Researcher: What is the target, and which surface does the binder face?

Modeller: It is an antitermination protein from Aeromonas, possibly a single domain of it. Proteins of this class help RNA polymerase read through stop signals in DNA.
Target sequence: MALKALAALAVQHFCRTVDTPGAACHPQFCRGRGVIRDLELSRLHGKVIDKTCRRCNGTGLRPIPGIQIRRAIEPLLGTLTRGEWERQWYPLYQAVLAWCHVQESEVEAFYKRVTAA

Modeller: The site mixes greasy and charged patches. One side has F29 and I36 near the basic residues K51, R54 and R55. Another has P63, P65 and Y90, with R82 and E86 close by.

Researcher: The binder is an antibody Fv with a heavy chain (HC) and a light chain (LC), numbered straight along each chain shown.
Starting HC and LC: VH: QVQLKESGPGLVAPSQSLSITCTVSGLSLTGSNVNWVRQPPGKGLEWLGMIGNGGDKYYNSTLKSRLSISKDNSKSQIFLKMNSLQTIDDARYYCVREHQGDHYFDYWGQGTLVTVSA VL: QAVVTQESALTTSPGETVTLTCRSSTGADAGGPYVNWVQEKPDHLFTGLIGATSNRVPGVPARFSGSLIGDKAALTITGAQTEDEAIYFCALELPDYDVFGGGTKLTVL

Modelled complex:
């Protein structure tokens, strides 16, 4: 039960978009673009060069704090120790999120192959 | 256990270059941003720069022309290079882990002292 | 670069609640930059306390909390203890760089 709840949270967080209320990365950073202008490299090469936004790490989305995820699952598990959270549950949440990203990338690669020919 | 350990030269002659290696154990660099921070004797902290999880780099603008940060994920090492050292660069240099998702500076090395003298 | 200002020193007593502040010249709460809090104890022992204004580092005692009060970031110690005597730095996270404040020396008598 708790495992399914954790996985559902990861999928829900993966499905956020920049149009999800409150989800877009802060306006002072990338405002949902996932990238910011690398001003020095752009000037050196005379063209637009971007770098990954340090706040959202390229997702365009505000990070979900780990404590928020922990608080969502503790009602199902009881209070977790720091070790239980850090070694067992949080890595599992991250693994589901990473799996979602892999599935998305595979679908995008297939789509590009089919539409490019 | 997580440990960050800085390894540097101790003494550097004026106008020479500084190279410091931060070796990380007990923690993968995946999911981490690594910052470099220095503290001159009897003074506060000065942020030098950072290297992100994906390899993008950010530098203190006043020092940027003299700084280079790089990493080797396979060795769990982060490198700081600073050129043209002067006595104003005397400080204890720290590597600091920033948690990528929660953005706190949770793990600090013990620092390595660098003194610029002839 | 932005300038970050902290109280130079504060004195409190065991069991008291004390609040340290961190102000940015750029008006941090309007721009939304995030504030980190770090503790320095002798000799050069640095410990992270708070990230992103209010996210407590795992293992940090619950008496430490981070918040925004008006145009300042605040670190509140509810029920200060003698071991909380230290220097506290805030760091402002901006898109291209971080800036540390000058540090607040907290004395617990």
């Amino acid at each position: 039960m708790a495992l399914k709840a954790l996985a559902a949270l990861a999928v829900q967080h993966f499905c956020r978009t920049v149009d999800t209320p409150g989800a877009a990365c802060h306006p002072q950073f990338c405002r949902g673009r996932g990238v910011i202008r690398d001003l020095e490299l752009s000037r050196l090469h005379g063209k637009v060069i971007d770098k990954t936004c340090r706040r959202c790490n390229g997702t365009g989305l505000r990070p979900i704090p780990g404590i928020q995820i922990r608080r969502a699952i503790e009602p199902l598990l009881g209070t977790l120790t720091r070790g239980e959270w850090e070694r067992q549950w949080y890595p599992l949440y991250q693994a589901v999120l990473a799996w979602c990203h892999v599935q998305e990338s595979e679908v995008e690669a297939f789509y590009k192959r089919v539409t490019a020919a | 256990q997580v440990q960050l350990k800085e390894s540097g030269p101790g003494l550097v002659a004026p106008s020479q270059s500084l190279s410091i290696t931060c070796t990380v154990s007990g923690l993968s660099l995946t999911g981490s941003n690594v910052n470099w921070v220095r503290q001159p004797p009897g003074k506060g902290l000065e942020w030098l720069g950072m290297i992100g999880n994906g390899g993008d780099k950010y530098y203190n603008s006043t020092l940027k022309s003299r700084l280079s940060i790089s990493k080797d994920n396979s060795k769990s090492q982060i490198f700081l290079k600073m050129n043209s050292l002067q006595t104003i660069d005397d400080a204890r240099y720290y590597c600091v882990r920033e948690h990528q998702g929660d953005h706190y500076f949770d793990y600090w090395g013990q620092g390595t002292l660098v003194t610029v003298s002839a | 670069q932005a300038v970050v200002t902290q109280e130079s020193a504060l004195t409190t007593s065991p069991g008291e609640t004390v609040t340290l502040t961190c102000r940015s010249s750029t008006g941090a709460d309007a721009g939304g930059p995030y504030v980190n809090w770090v503790q320095e104890k002798p000799d050069h022992l640095f410990t992270g306390l708070i990230g992103a204004t209010s996210n407590r580092v795992p293992g940090v005692p619950a008496r430490f909390s981070g918040s925004l009060i008006g145009d300042k970031a605040a670190l509140t110690i509810t029920g200060a203890q003698t071991e909380d005597e230290a220097i506290y730095f805030c760091a402002l996270e901006l898109p291209d760089y971080d800036v540390f404040g000058g540090g607040t020396k907290l004395t617990v008598l």

Modeller: That start has no reliable modelled pose. Nothing here is measured: the structures are computed, and each change in binding is read from how a structure prediction model scores the interface.

Researcher: Begin with LC P95M in CDR-L3, a rigid proline replaced by a long, flexible methionine.

Modeller: This variant is predicted to bind about as well as the start, so P95 stays. Neither version settles into a dependable pose, so there are no contacts to explain the result.

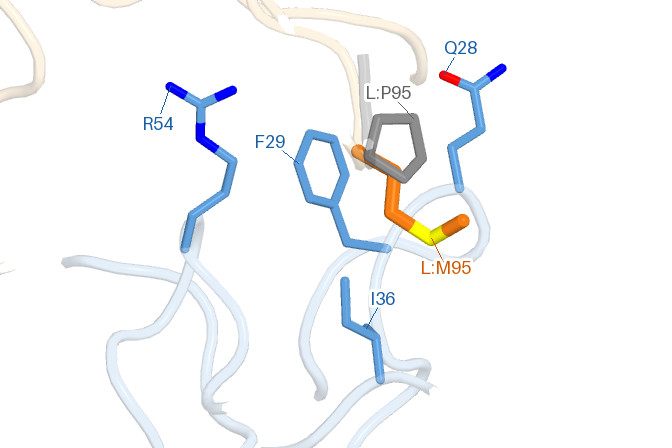
LC P95M, with the old side chain in gray, the new one in orange and target residues Q28, F29, I36 and R54 in blue. Each close-up shows one of several predicted models, with close polar atoms joined by dashes; the description keeps to bonds found in a majority of the models.

Researcher: Next, two glycines on HC gain side chains: G31N in CDR-H1 and G52P in CDR-H2.

Modeller: Predicted binding is stronger, and this becomes the best design so far. A trustworthy pose now appears, with N31 against the target's Y90 and P52 just reaching N57. The new side chains may help by giving the loops something to touch with, but the two swaps come together, so neither can claim the gain.

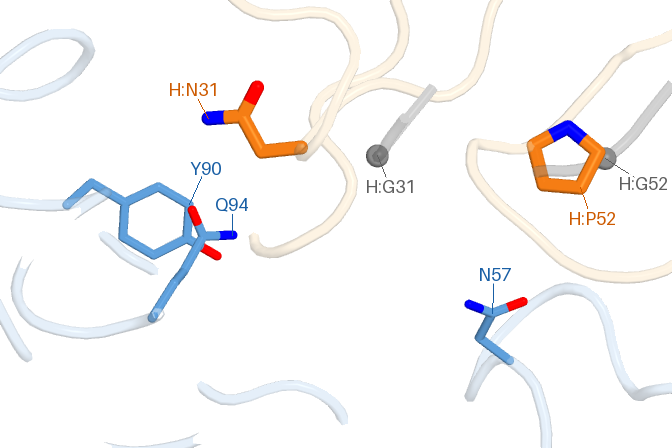
HC G31N and G52P, drawn with target residues N57, Y90 and Q94.

Researcher: What about HC D102S in CDR-H3, which trades an acid for a small, neutral side chain?

Modeller: The calculation strongly disfavors it, and D102 is kept. In the best design so far, D102 rests against the target's P65, and its side chain hydrogen-bonds to the backbone of G66. With S102 the confident pose is gone. Serine is shorter and uncharged, so it probably can't replace that anchor.

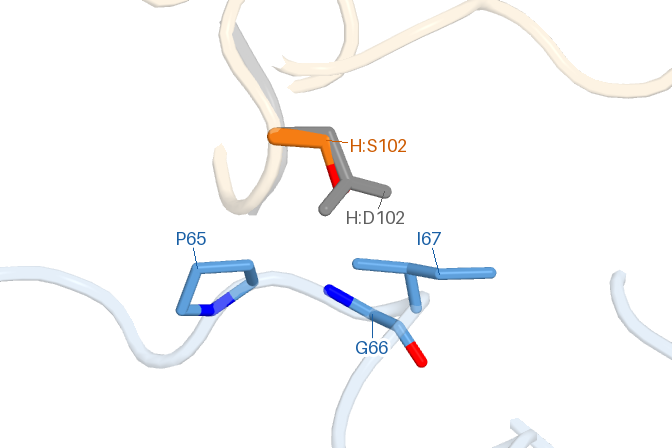
HC D102S, laid onto the earlier design's pose, with target residues P65, G66 and I67.

Researcher: LC Y34F, in CDR-L1, removes only a hydroxyl.

Modeller: It is predicted to bind better and is carried forward. Y34 already lies against H26, F29 and R55 of the target. F34 keeps all three and adds Q28, while the backbone of neighboring LC P33 gains a hydrogen bond to R55. A plausible reason is that a purely greasy ring suits F29 better.

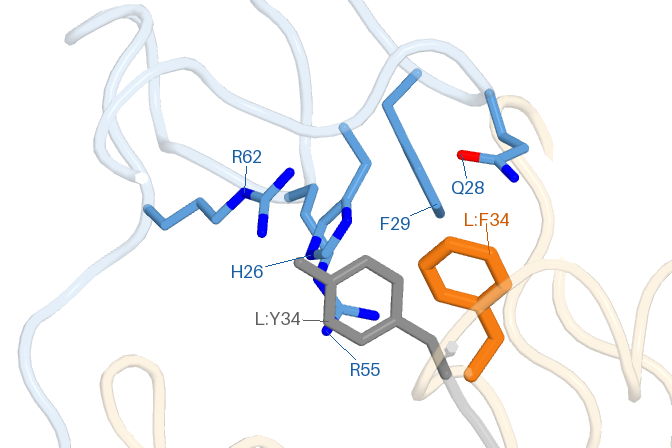
LC Y34F, with target residues H26, Q28, F29, R55 and R62.

Researcher: Now a triple: HC P52G and LC F34Y, which both restore starting residues, plus LC P33G, which is new.

Modeller: This variant is expected to hurt binding badly, so it is dropped. P52's light touch on N57, P33's packing on H26 and backbone bond to R55, and F34's whole set of contacts all vanish with the confident pose. Added glycine flexibility may contribute, but nothing here separates the three swaps.

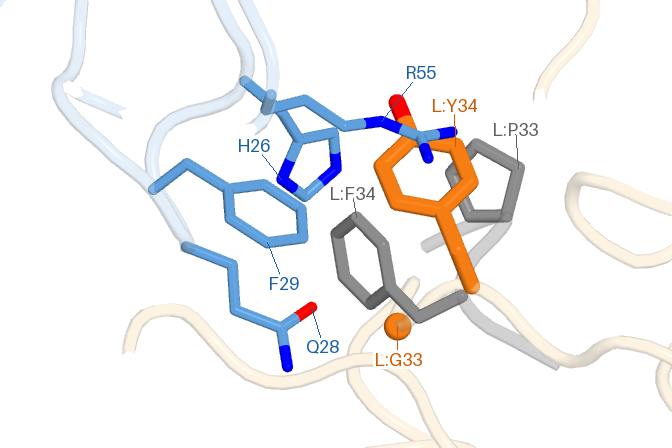
LC F34Y and P33G, with target residues H26, Q28, F29 and R55.

Researcher: Consider HC Y107R in CDR-H3 together with LC P95V in CDR-L3.

Modeller: Predicted binding is weaker, and neither swap is kept. Y107 hydrogen-bonds to the target's R82, whereas R107 puts a second positive charge beside it. On LC, V95 keeps P95's packing on F29, adds I36 and gains a backbone hydrogen bond to R54, which HC M50 now also touches. The likely cost is repulsion at R82, although the pair is not tested apart here.

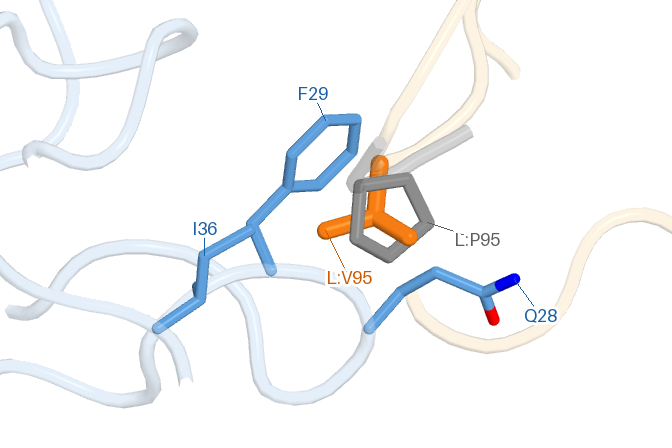
LC P95V, with target residues Q28, F29 and I36.

Researcher: LC P95V returns, this time with HC H99D and G101L, both in CDR-H3.

Modeller: This combination is predicted to stabilize the complex, and all three swaps join the best design so far. V95 makes the same new contacts as before. L101 packs firmly on P63 and Y90, where G101 only grazes the surface, though HC H103 lets go of P63. D99 gives up H99's packing on Y90 and sits near E86, a like charge. Leucine's greasy bulk may well outweigh that, but the swaps are not separated.

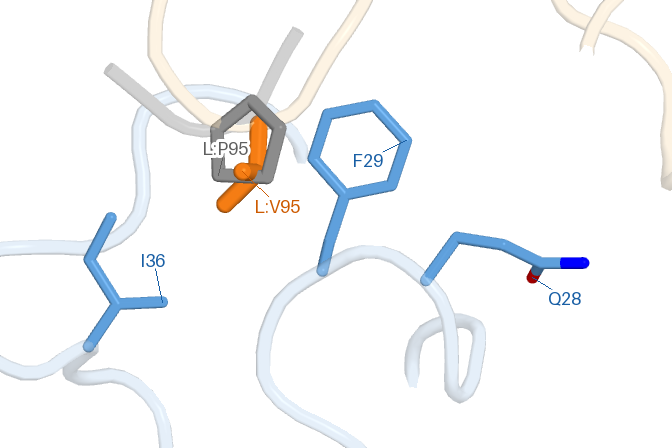
LC P95V, with target residues Q28, F29 and I36.

Researcher: Does position 34 need its ring? LC F34T tests a small, polar side chain.

Modeller: It is predicted to bind worse, so F34 remains. F34 packs on H26, Q28, F29 and R55; T34 loses H26 and only brushes the other three. Contacts farther away go too, including L101 on P63 and a hydrogen bond from HC H103 to R55. Threonine is probably too small to fill the space.

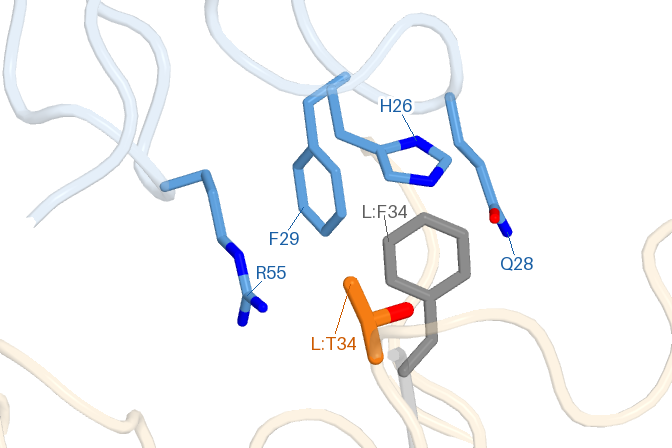
LC F34T, with target residues H26, Q28, F29 and R55.

Researcher: Another triple: HC D99H, back to the starting residue, with LC V95S and D96S in CDR-L3.

Modeller: The calculation disfavors this variant, and it is set aside. H99 removes the like charge near E86 but barely meets Y90. S95 still packs on F29 but loses I36 and the backbone bond to R54. S96 gives up D96's salt bridge with K51 for a faint contact with R54. Losing an acid beside a basic residue is a reasonable suspect, but the blame can't be assigned.

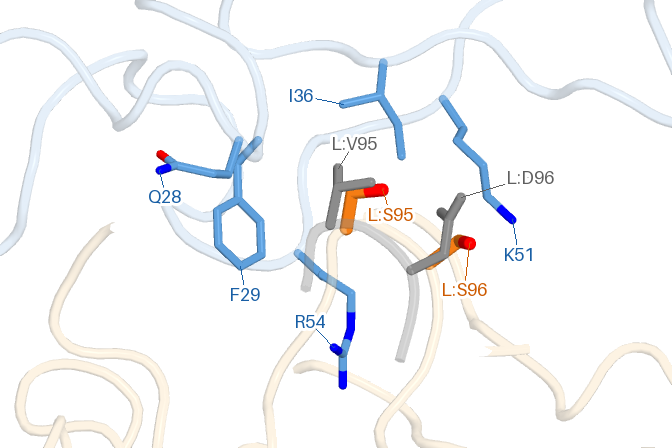
LC V95S and D96S, with target residues Q28, F29, I36, K51 and R54.

Researcher: LC D98N, also in CDR-L3, removes a charge but keeps nearly the same shape.

Modeller: Predicted binding is essentially unchanged, so D98 stays for now. D98 forms a salt bridge with R54, and N98 makes a hydrogen bond to the same residue. That polar replacement may be why so little changes, even though LC P58 loses its packing on R82.

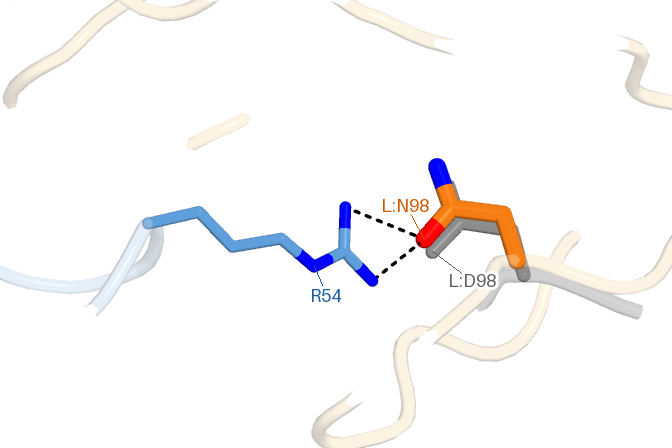
LC D98N, with target residue R54.

Researcher: Suppose three positions go back to their starting residues at once: HC L101G, LC F34Y and LC V95P.

Modeller: Predicted binding is far weaker, and the best design so far stands. G101 loses the firm packing on P63 and Y90, keeping only light touches on P63, I64 and P65. Y34 loses Q28. P95 trades I36 for Q28 but retains its backbone bond to R54. The salt bridge from HC R97 to E86 also disappears. Less greasy contact fits the drop, without showing which swap matters most.

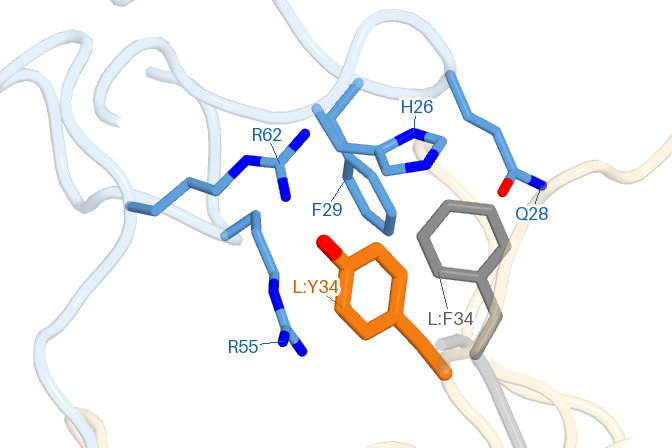
LC F34Y, with target residues H26, Q28, F29, R55 and R62.

Researcher: HC Y107R has only been seen in company. What does it do alone?

Modeller: On its own it is expected to hurt, so Y107 is retained. Y107 both packs on R82 and hydrogen-bonds to it. R107 still packs there, but as a like charge. It does form a salt bridge with E86, yet HC R97 loses its own, so that gain is partly a trade. Repulsion from R82 is again the likely cost.

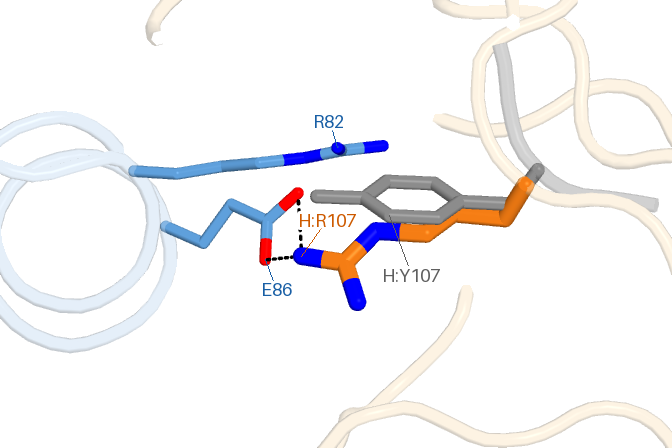
HC Y107R, with target residues R82 and E86.

Researcher: Then try HC Y107R with LC D98N and a new swap, HC E98Q in CDR-H3.

Modeller: This trio is favored by the calculation and becomes the best design so far. R107 again sits near R82 and pairs with E86, and N98 again hydrogen-bonds to R54. Elsewhere, HC N33 gains a hydrogen bond to N57, and D99 gains one to Y90 while moving clear of E86. Neither E98 nor Q98 has a steady target contact. Y107R hurts alone and D98N is neutral alone, so the gain depends on E98Q or on the combination; the contacts don't settle which.

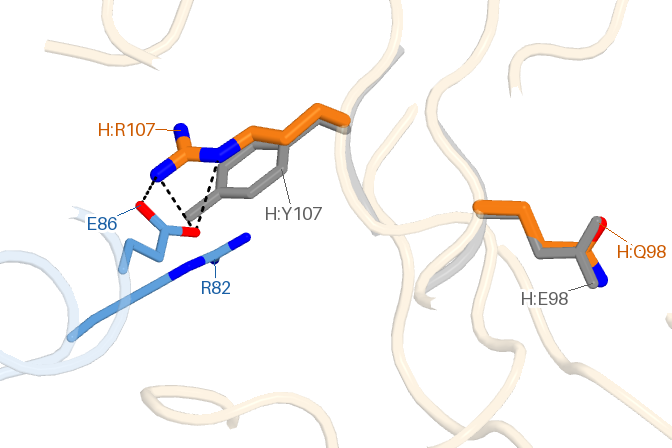
HC Y107R and E98Q, with target residues R82 and E86.

Researcher: And HC D99G with LC P33M in CDR-L1 and LC V57R in CDR-L2?

Modeller: This variant is predicted to destabilize the complex severely, and none of it is kept. G99 loses D99's hydrogen bond and packing on Y90. M33 loses P33's packing on H26 and its backbone bond to R55. R57 loses V57's slight touch on R82. The HC D106 salt bridge with R82 goes as well. Glycine has no side chain with which to hold Y90, which may be part of the problem, but the swaps remain entangled.

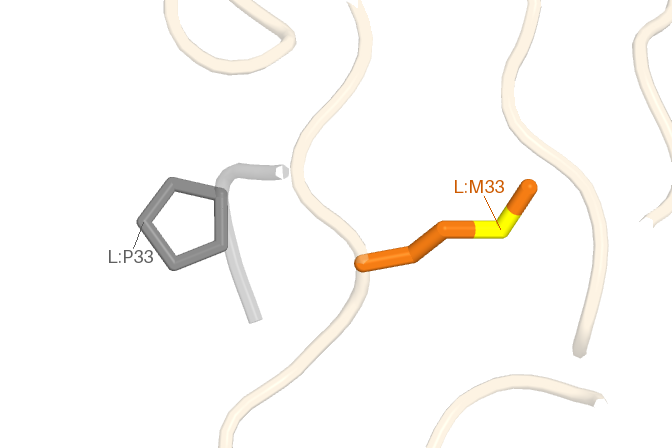
LC P33M, with the old binder laid onto the new pose; no target residue is close enough to be drawn.

Researcher: So which design ends up on top?

Modeller: The one that brings in HC E98Q and Y107R with LC D98N. Its predicted binding is far stronger than the start's, and its modelled interface is confident.
Best overall HC and LC: VH: QVQLKESGPGLVAPSQSLSITCTVSGLSLTNSNVNWVRQPPGKGLEWLGMIPNGGDKYYNSTLKSRLSISKDNSKSQIFLKMNSLQTIDDARYYCVRQDQLDHYFDRWGQGTLVTVSA VL: QAVVTQESALTTSPGETVTLTCRSSTGADAGGPFVNWVQEKPDHLFTGLIGATSNRVPGVPARFSGSLIGDKAALTITGAQTEDEAIYFCALELVDYNVFGGGTKLTVL

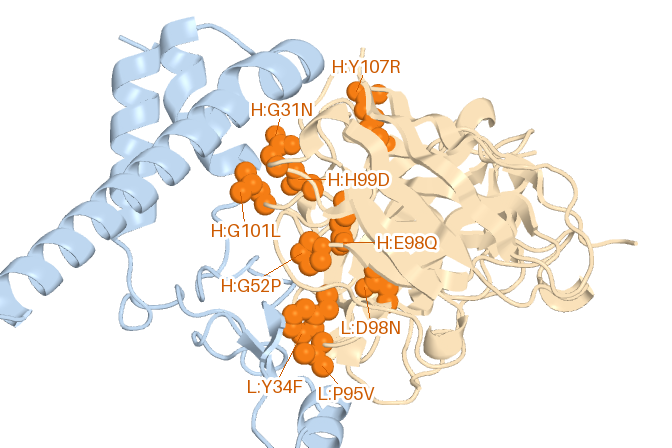
The whole final complex, with the target in pale blue, the binder in pale orange and the side chains that differ from the start as orange spheres.

Researcher: What does this target want from a binder?

Modeller: The predictions favor an aromatic, greasy side chain at LC 34, against H26, Q28, F29 and R55: phenylalanine beats tyrosine and threonine in single swaps. They favor an acid at HC 102, beside P65 and G66, where serine alone is very costly. Leucine at HC 101 suits P63 and Y90, and valine at LC 95 suits F29 and I36, though both rest on combined swaps.

Researcher: And the charged patches?

Modeller: Basic K51, R54 and R55 are met by acidic or polar LC side chains: D96, N98 and E93. At LC 98, aspartate and asparagine score alike. Near R82, extra positive charge is a risk: arginine at HC 107 hurts alone and pays off only alongside E98Q and D98N. It also looks wise to avoid trimming contact residues to glycine and to leave LC P33 alone, but those warnings come only from variants with several swaps.